# Design review: an antibody Fv against a Vagococcus DUF2187 domain-containing protein

The surface covered on this DUF2187 domain-containing protein from Vagococcus is mostly β-strand, with adjoining loops and a little helix. It mixes hydrophobic side chains with polar and charged ones.

Target sequence: MIGVNKDNVELGEKYNCKTSLLEREFSGTIIAKYENTCIVELLSCAFEDSQKALEYNNRFVIGFNDLA

Starting Fv: VH: QVQLLESGGKLVKPGGSLRLSCAASGFTSPYYYMIWIRQAPGKGLEWISYISYNSNNIIYADSLMGRFTISRDNAKNSLYLQMNSLRTEDTAVYYCAREDHSEVGYIFIIIYLAHWGQGTLVTVSS VL: DIVMTQSPLSLPVTPGEPASISCRSSQSLDLFDGYYELEWYLQKPGQSPQLLIYLASNRFSGVPDRFSGSGSGTDFTLKISRVEAEDAGVYYCMQSLKMPYTFGGGTKVEIK

Co-folded model of the target and the binder:
Amino acid sequence: MIGVNKDNVELGEKYNCKTSLLEREFSGTIIAKYENTCIVELLSCAFEDSQKALEYNNRFVIGFNDLA
Amino acid sequence: QVQLLESGGKLVKPGGSLRLSCAASGFTSPYYYMIWIRQAPGKGLEWISYISYNSNNIIYADSLMGRFTISRDNAKNSLYLQMNSLRTEDTAVYYCAREDHSEVGYIFIIIYLAHWGQGTLVTVSS
Amino acid sequence: DIVMTQSPLSLPVTPGEPASISCRSSQSLDLFDGYYELEWYLQKPGQSPQLLIYLASNRFSGVPDRFSGSGSGTDFTLKISRVEAEDAGVYYCMQSLKMPYTFGGGTKVEIK
Repeated sequence: MIGVNKDNVELGEKYNCKTSLLEREFSGTIIAKYENTCIVELLSCAFEDSQKALEYNNRFVIGFNDLA
Repeated sequence: QVQLLESGGKLVKPGGSLRLSCAASGFTSPYYYMIWIRQAPGKGLEWISYISYNSNNIIYADSLMGRFTISRDNAKNSLYLQMNSLRTEDTAVYYCAREDHSEVGYIFIIIYLAHWGQGTLVTVSS
Repeated sequence: DIVMTQSPLSLPVTPGEPASISCRSSQSLDLFDGYYELEWYLQKPGQSPQLLIYLASNRFSGVPDRFSGSGSGTDFTLKISRVEAEDAGVYYCMQSLKMPYTFGGGTKVEIK
């Protein structure tokens, strides 16, 4: 299986995402790409993460290895 | 080359309505938040409204008291501000700006405003 | 809302001399590990604002190295090592850590 990387991630695509800034995985949309990371806007997250997500303006830097 | 161009500013009477437009060009994607900022004559900058790329997140400054509506049309690369119940205090140059973003430490989003339009003057006077 | 306070309000400067502008926030602007979401903008007469500094100390592309930003927590400074005539205008700090983004009241730099 080809791993997720800059070349096979497209803006507007939706992924499950992992970040150390939240307790659980969240679902989000790719809104920018960089060499090793992307910016993801949160679509949904676990209830316990809702306040933290708002503190980060519902946007997160996610490494390509943390997309699924 | 990213460019932003506001239009629609003119003289209106108190209580009137006006719609401002901001035409965007040179964007490589539609996934940018857009912002209206105003500046009353001789005064400082005031952030007034913010809209996400898909219009799902919209915030207004409390000072607007529900009189303004921000919207966007990504197919036309355009941002709008509908202004109702205008008051003399709304007299200002209105700027649109793009929220630029990047990352630091591979973890955190950094935000700054590198792209502004030239502004459009709204005058509210009897 | 995070309140941004600038001083001085007006700063007349002799060409070639240094200038220093202060900005204080009502809350810490700490984003992460010494990174602060504080920007500086210059609005020259008749123009829209232009970005000078982001993350408190990083010069934006094309900004001369006579401009430098510093500070931490709630206290930030913009310095111009040798003011030139083209530096005249109103300088604003802005915090972009939390919505709504808020600006300082501005510092008018005038060349004497």

All structures and binding outcomes in this review are computed predictions, not measurements. Binder residues are marked VH or VL and numbered sequentially along each chain, not by an antibody scheme; unmarked residues belong to the target. Each design is built on and compared with the reference, the best design so far.

## The VH loops and the strand surface

The first design combines VH Tyr31→Val/Tyr33→His/Ile109→Tyr, two mutations in CDR-H1 and one in CDR-H3. The starting Fv cannot be placed reliably on the target, so what the old residues touch is unknown. Under these mutations, predicted binding is worse. The variant's placement is also uncertain, leaving no contacts to explain the result, and the starting Fv remains the reference.

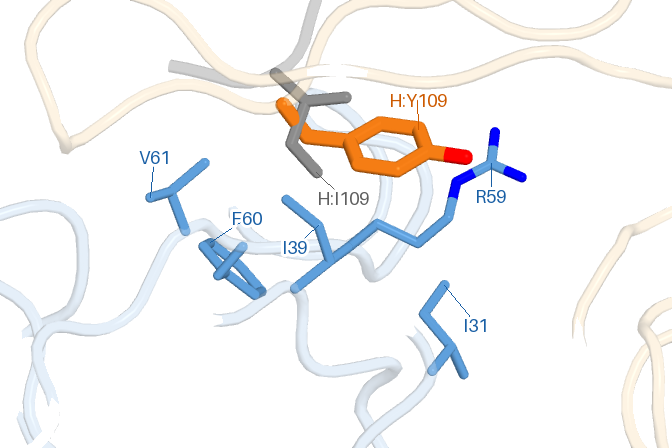
VH Ile109→Tyr is shown with the old side chain in gray, the new one in orange, and target Ile31, Ile39, Arg59, Phe60 and Val61 in blue. Throughout, dashed lines are the polar contacts of just the one model drawn; the text follows the consensus of the predictions, so the two can differ.

VH Tyr31→Phe/Ser52→Asn/Tyr53→Phe alters CDR-H1 and CDR-H2, again at residues whose contacts are unknown. This variant's predicted engagement with the target intensifies, and it becomes the reference. The Fv now takes a defined position: VH Phe31 lies against Leu11, Gly12 and Ile31, VH Phe53 covers Thr29, Ile31 and Glu41, and VH Asn52 sits against Glu41 and hydrogen-bonds to it. Rings without hydroxyls may suit the nonpolar surface around Ile31, while the amide offers a donor to the carboxylate. The gain belongs to the three mutations jointly.

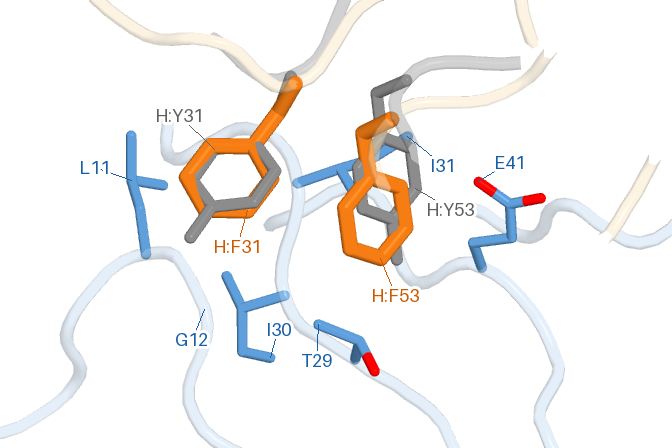
VH Tyr31→Phe/Tyr53→Phe is shown with target Leu11, Gly12, Thr29, Ile30, Ile31 and Glu41.

## CDR-H3 at Thr37 and Val61

VH Tyr106→His puts a smaller, more polar ring in place of one that rests on Thr37. The modelled interface is plausibly about as stable as before, and the reference is unchanged. Histidine keeps the Thr37 contact, suggesting that it does not require tyrosine. Elsewhere, VH Tyr33 loses its packing against Glu41, at no evident net cost.

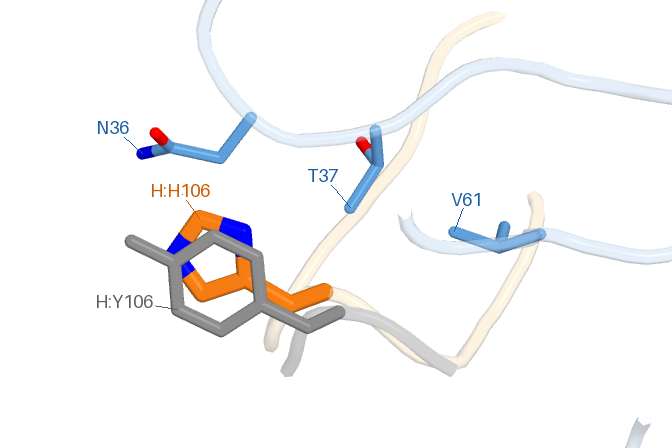
VH Tyr106→His is shown with target Asn36, Thr37 and Val61.

VH Phe108→Ala removes a ring that only grazes Tyr56 and Val61. This mutation within CDR-H3 is predicted to favor binding, and it is carried forward. Alanine retains just a light touch on Val61, so no new contact explains the gain. A bulky group that buries little against the target may have hindered the fit of the loop.

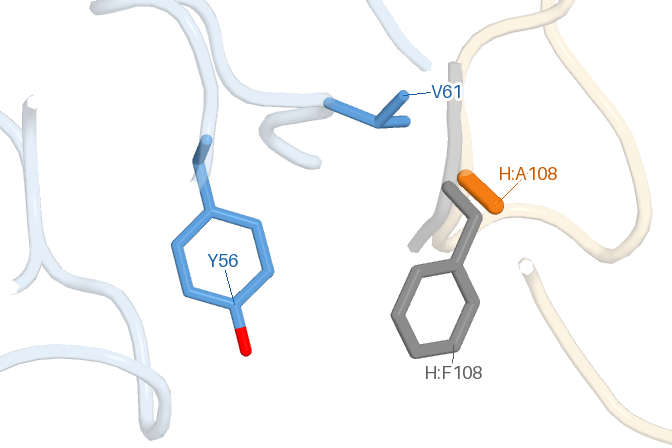
VH Phe108→Ala is shown with target Tyr56 and Val61.

## Around Glu41 and Arg59

VH Tyr33→Asn changes a CDR-H1 residue that hydrogen-bonds to Glu41 and lies against both Glu41 and Arg59. Applied to this binder, it is predicted to be severely detrimental to binding, and it is dropped. The Fv no longer has a dependable position on the target. Asparagine can form hydrogen bonds, but it probably lacks the reach and broad ring that let tyrosine meet both charged residues.

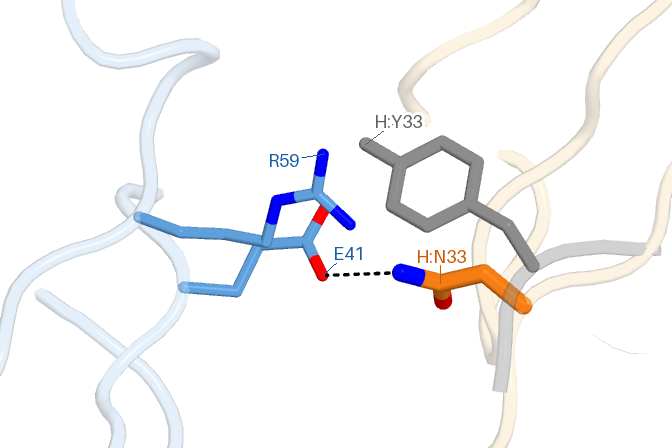
VH Tyr33→Asn is shown with target Glu41 and Arg59.

VH Tyr33→Gln/Asn52→His/Ile111→Asp replaces two hydrogen-bond partners of Glu41, along with a CDR-H3 residue that brushes Asn57 and Arg59. The prediction marks this as probably a much worse binder, so the reference stands. No reliable placement emerges. Disrupting the bonds to Glu41 is a plausible cause, though the new negative charge may also contribute.

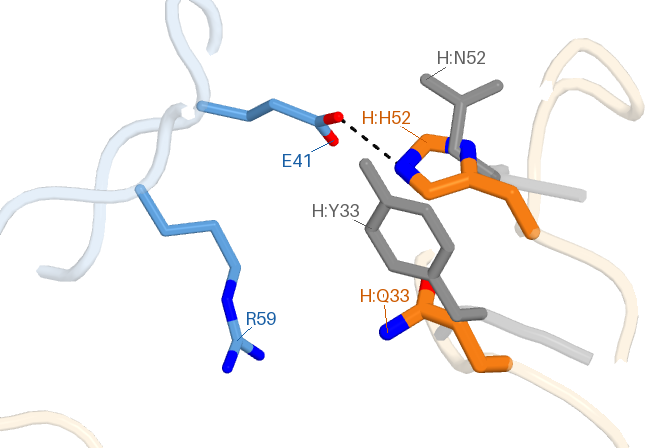
VH Tyr33→Gln/Asn52→His is shown with target Glu41 and Arg59.

## CDR-H3 and CDR-L3

VH Ser102→Ile enlarges a small CDR-H3 residue in marginal contact with Tyr34 and Ile39. Under this mutation, computed binding is worse, and serine stays. Isoleucine only skims Ile39, while VL Met99 loses its packing against Asn57 and VL Tyr101 its hydrogen bond to Arg59. The extra bulk may shift the Fv enough to loosen the light chain's contacts.

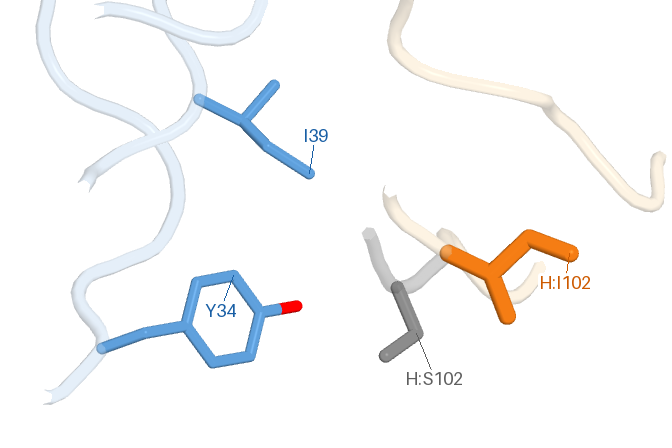
VH Ser102→Ile is shown with target Tyr34 and Ile39.

VH Ala108→Ser/VL Tyr101→His alters the alanine at the fringe of Val61 and the CDR-L3 tyrosine that hydrogen-bonds to Arg59. The variant's modelled engagement likely fades, and neither mutation is kept. VH Ser108 still grazes Val61, but VL His101 bonds to Asn57 instead of Arg59. New packing of VH His101 on Ile31 and VH Ile111 on Asn57 does not make up the difference. The lost Arg59 bond is a reasonable suspect, although the two mutations are not tested apart.

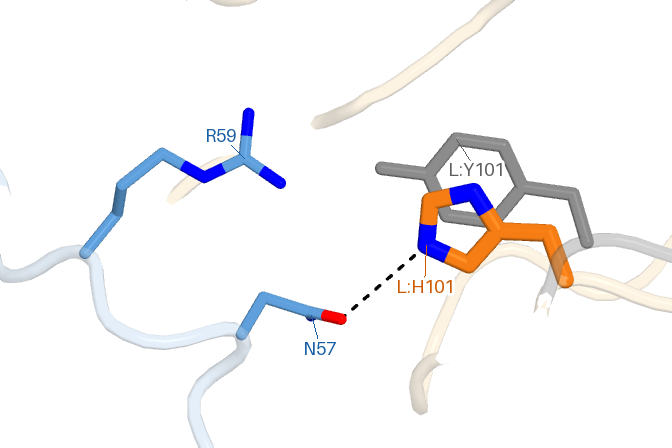
VL Tyr101→His is shown with target Asn57 and Arg59.

## The VH contacts from Glu41 to Thr37

VH Asn52→Phe/Ile107→Phe places rings at the CDR-H2 residue bonded to Glu41 and at a CDR-H3 residue that scarcely reaches Val61. The predicted interface is far less stable, and the design is set aside. Its geometry is too uncertain to read contacts from. Phenylalanine at VH 52 cannot replace the amide's hydrogen bond, and either ring might crowd the interface.

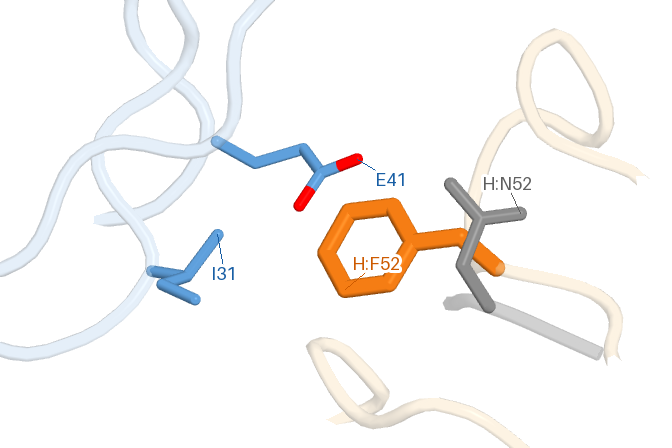
VH Asn52→Phe is shown with target Ile31 and Glu41.

VH Tyr106→Phe removes the hydroxyl from the ring lying on Thr37. This mutation within CDR-H3 has a roughly neutral influence on predicted binding and is not adopted. Phenylalanine meets Thr37 as tyrosine and histidine do, so the hydroxyl appears to add little.

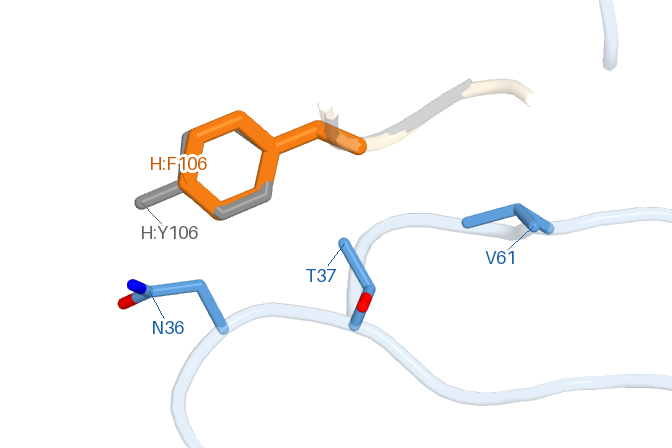
VH Tyr106→Phe is shown with target Asn36, Thr37 and Val61.

VH Tyr33→Glu/Phe53→Asn/Tyr106→Trp changes three aromatics: the first contacts Glu41 and Arg59, the second Thr29, Ile31 and Glu41, and the third Thr37. Applied together, the mutations are predicted to be highly detrimental to binding, and none is retained. The Fv cannot be placed with confidence. Glutamate at VH 33 could repel Glu41, and asparagine at VH 53 would give up nonpolar cover over Ile31. The tryptophan's part is unknown.

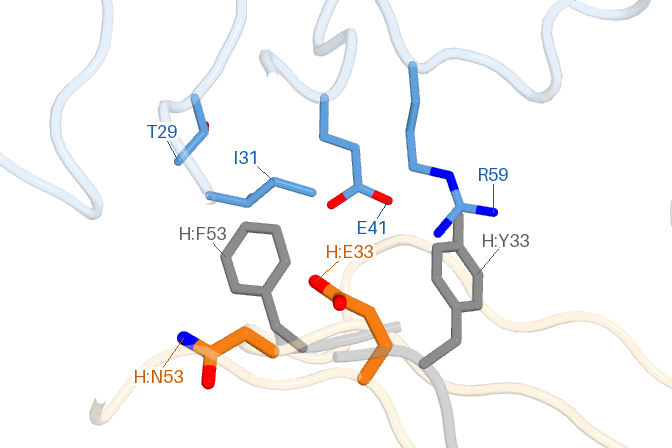
VH Tyr33→Glu/Phe53→Asn is shown with target Thr29, Ile31, Glu41 and Arg59.

VH Asn52→His/Ser102→Tyr exchanges the amide bonded to Glu41 and the serine that lightly meets Tyr34 and Ile39. By prediction, this is probably a far poorer binder, and the reference holds. The model settles on no trustworthy arrangement. Every design that enlarges VH Asn52 or VH Ser102 fares worse, which suggests limited room, though this pair does not show which position matters more.

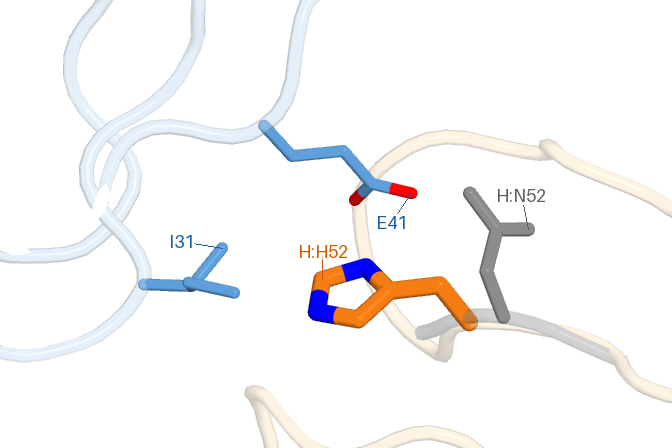
VH Asn52→His is shown with target Ile31 and Glu41.

## CDR-L3 at Glu55 and Asn57

VL Met99→Glu introduces a charge at a residue that lies against Asn57 and makes a backbone hydrogen bond with it. Under this mutation, binding is expected to be worse, so methionine stays. Glutamate hardly reaches Asn57, and two other hydrogen bonds disappear: the backbone bond from VL Leu97 to Asn57, and that from VL Tyr101 to Arg59. Methionine's flexible, nonpolar side chain probably helps seat the whole loop.

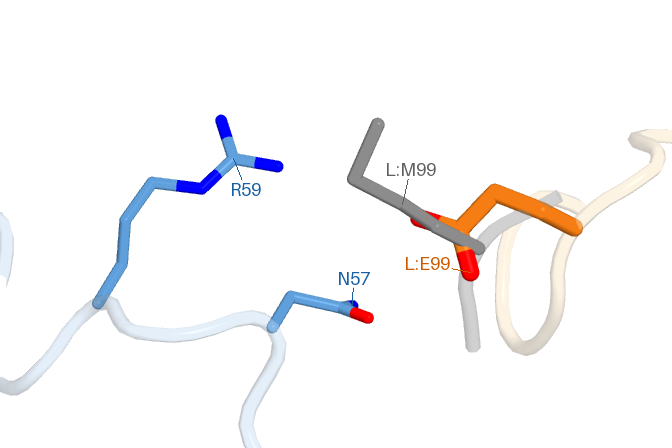
VL Met99→Glu is shown with target Asn57 and Arg59.

VL Lys98→Arg keeps the positive charge on a residue in faint contact with Glu55 and Asn57. The variant's computed engagement likely intensifies, and it becomes the reference. Arginine rests against Glu55, in the helix, and hydrogen-bonds to its backbone. Since the charge is unchanged, the gain plausibly comes from the guanidinium group's reach and spread of hydrogen-bond donors.

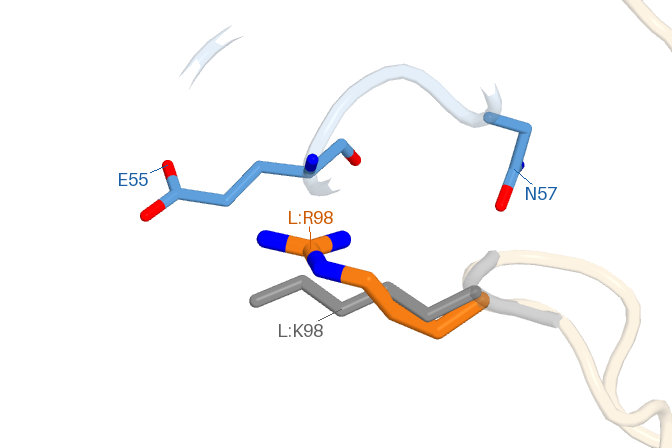
VL Lys98→Arg is shown with target Glu55 and Asn57.

## CDR-H3 over Thr37 and Ile39

VH Tyr106→Gly/Ile109→Val removes the ring on Thr37 and shortens a side chain nestled against Ile39, Arg59, Phe60 and Val61. The modelled interface is plausibly more stable, and both mutations are kept. VH Gly106 only brushes Thr37 and Val61. VH Val109 holds Ile39, Arg59 and Phe60 but gives up Val61, while VH His101 gains packing against Ile31. A slimmer, more flexible loop may settle better on the strands, though neither mutation can be credited alone.

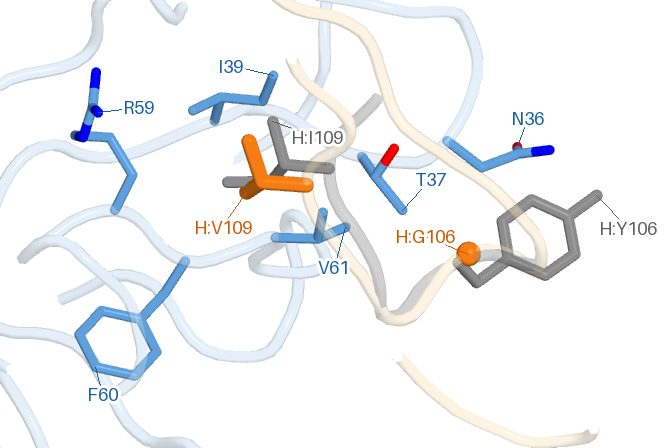
VH Tyr106→Gly/Ile109→Val is shown with target Asn36, Thr37, Ile39, Arg59, Phe60 and Val61.

## The whole interface

The best design overall carries VH Tyr31→Phe/Ser52→Asn/Tyr53→Phe/Tyr106→Gly/Phe108→Ala/Ile109→Val and VL Lys98→Arg. Its predicted binding is far better than that of the starting Fv, with moderate confidence in the modelled interface.

Final Fv: VH: QVQLLESGGKLVKPGGSLRLSCAASGFTSPFYYMIWIRQAPGKGLEWISYINFNSNNIIYADSLMGRFTISRDNAKNSLYLQMNSLRTEDTAVYYCAREDHSEVGGIAVIIYLAHWGQGTLVTVSS VL: DIVMTQSPLSLPVTPGEPASISCRSSQSLDLFDGYYELEWYLQKPGQSPQLLIYLASNRFSGVPDRFSGSGSGTDFTLKISRVEAEDAGVYYCMQSLRMPYTFGGGTKVEIK

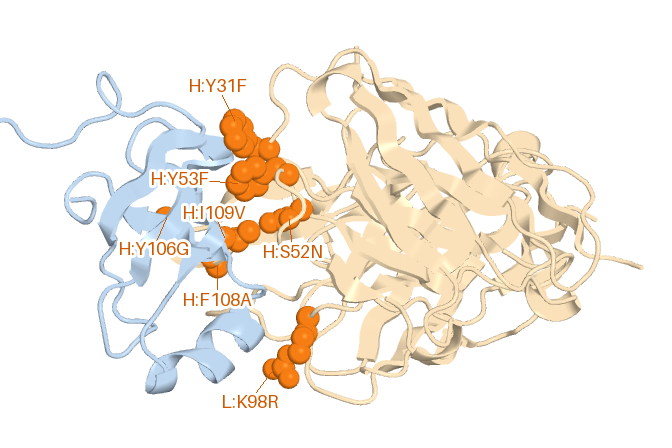
The final complex is shown with the target in pale blue, the binder in pale orange, and side chains that differ from the start as orange spheres.

The predictions favor a binder that gives Glu41 and Arg59 well-placed polar partners. Tyrosine at VH 33 contacts both and has the clearest support from a single mutation. Asparagine at VH 52 bonds to Glu41, while Arg59 takes a salt bridge from VH Glu99 and a hydrogen bond from VL Tyr101.

On the nonpolar surface, they favor phenylalanines at VH 31 and 53 around Ile31, and a compact aliphatic residue at VH 109 against Ile39 and Phe60. VH His101 adds cover over Ile31 and Ile39, and VH Glu103 over Tyr34 and Val61, though neither is varied here. Small side chains are preferred at VH 102 and 108, whereas VH 106 accepts several rings or, alongside VH Val109, glycine.

In CDR-L3, the favored arrangement has VL Leu97 and VL Met99 making backbone hydrogen bonds with Asn57, and the methionine packed against it. Arginine is preferred to lysine at VL 98, although its Glu55 contact is not among the main ones in the final model.

The predictions argue against shorter polar replacements for VH Tyr33, rings at VH 52, bulk at VH 102 or 108, glutamate at VL 99, and changes that cost VL Tyr101 its bond to Arg59. The cautions about substituting VH 52 and VL 101 rest on combined mutations and are less certain.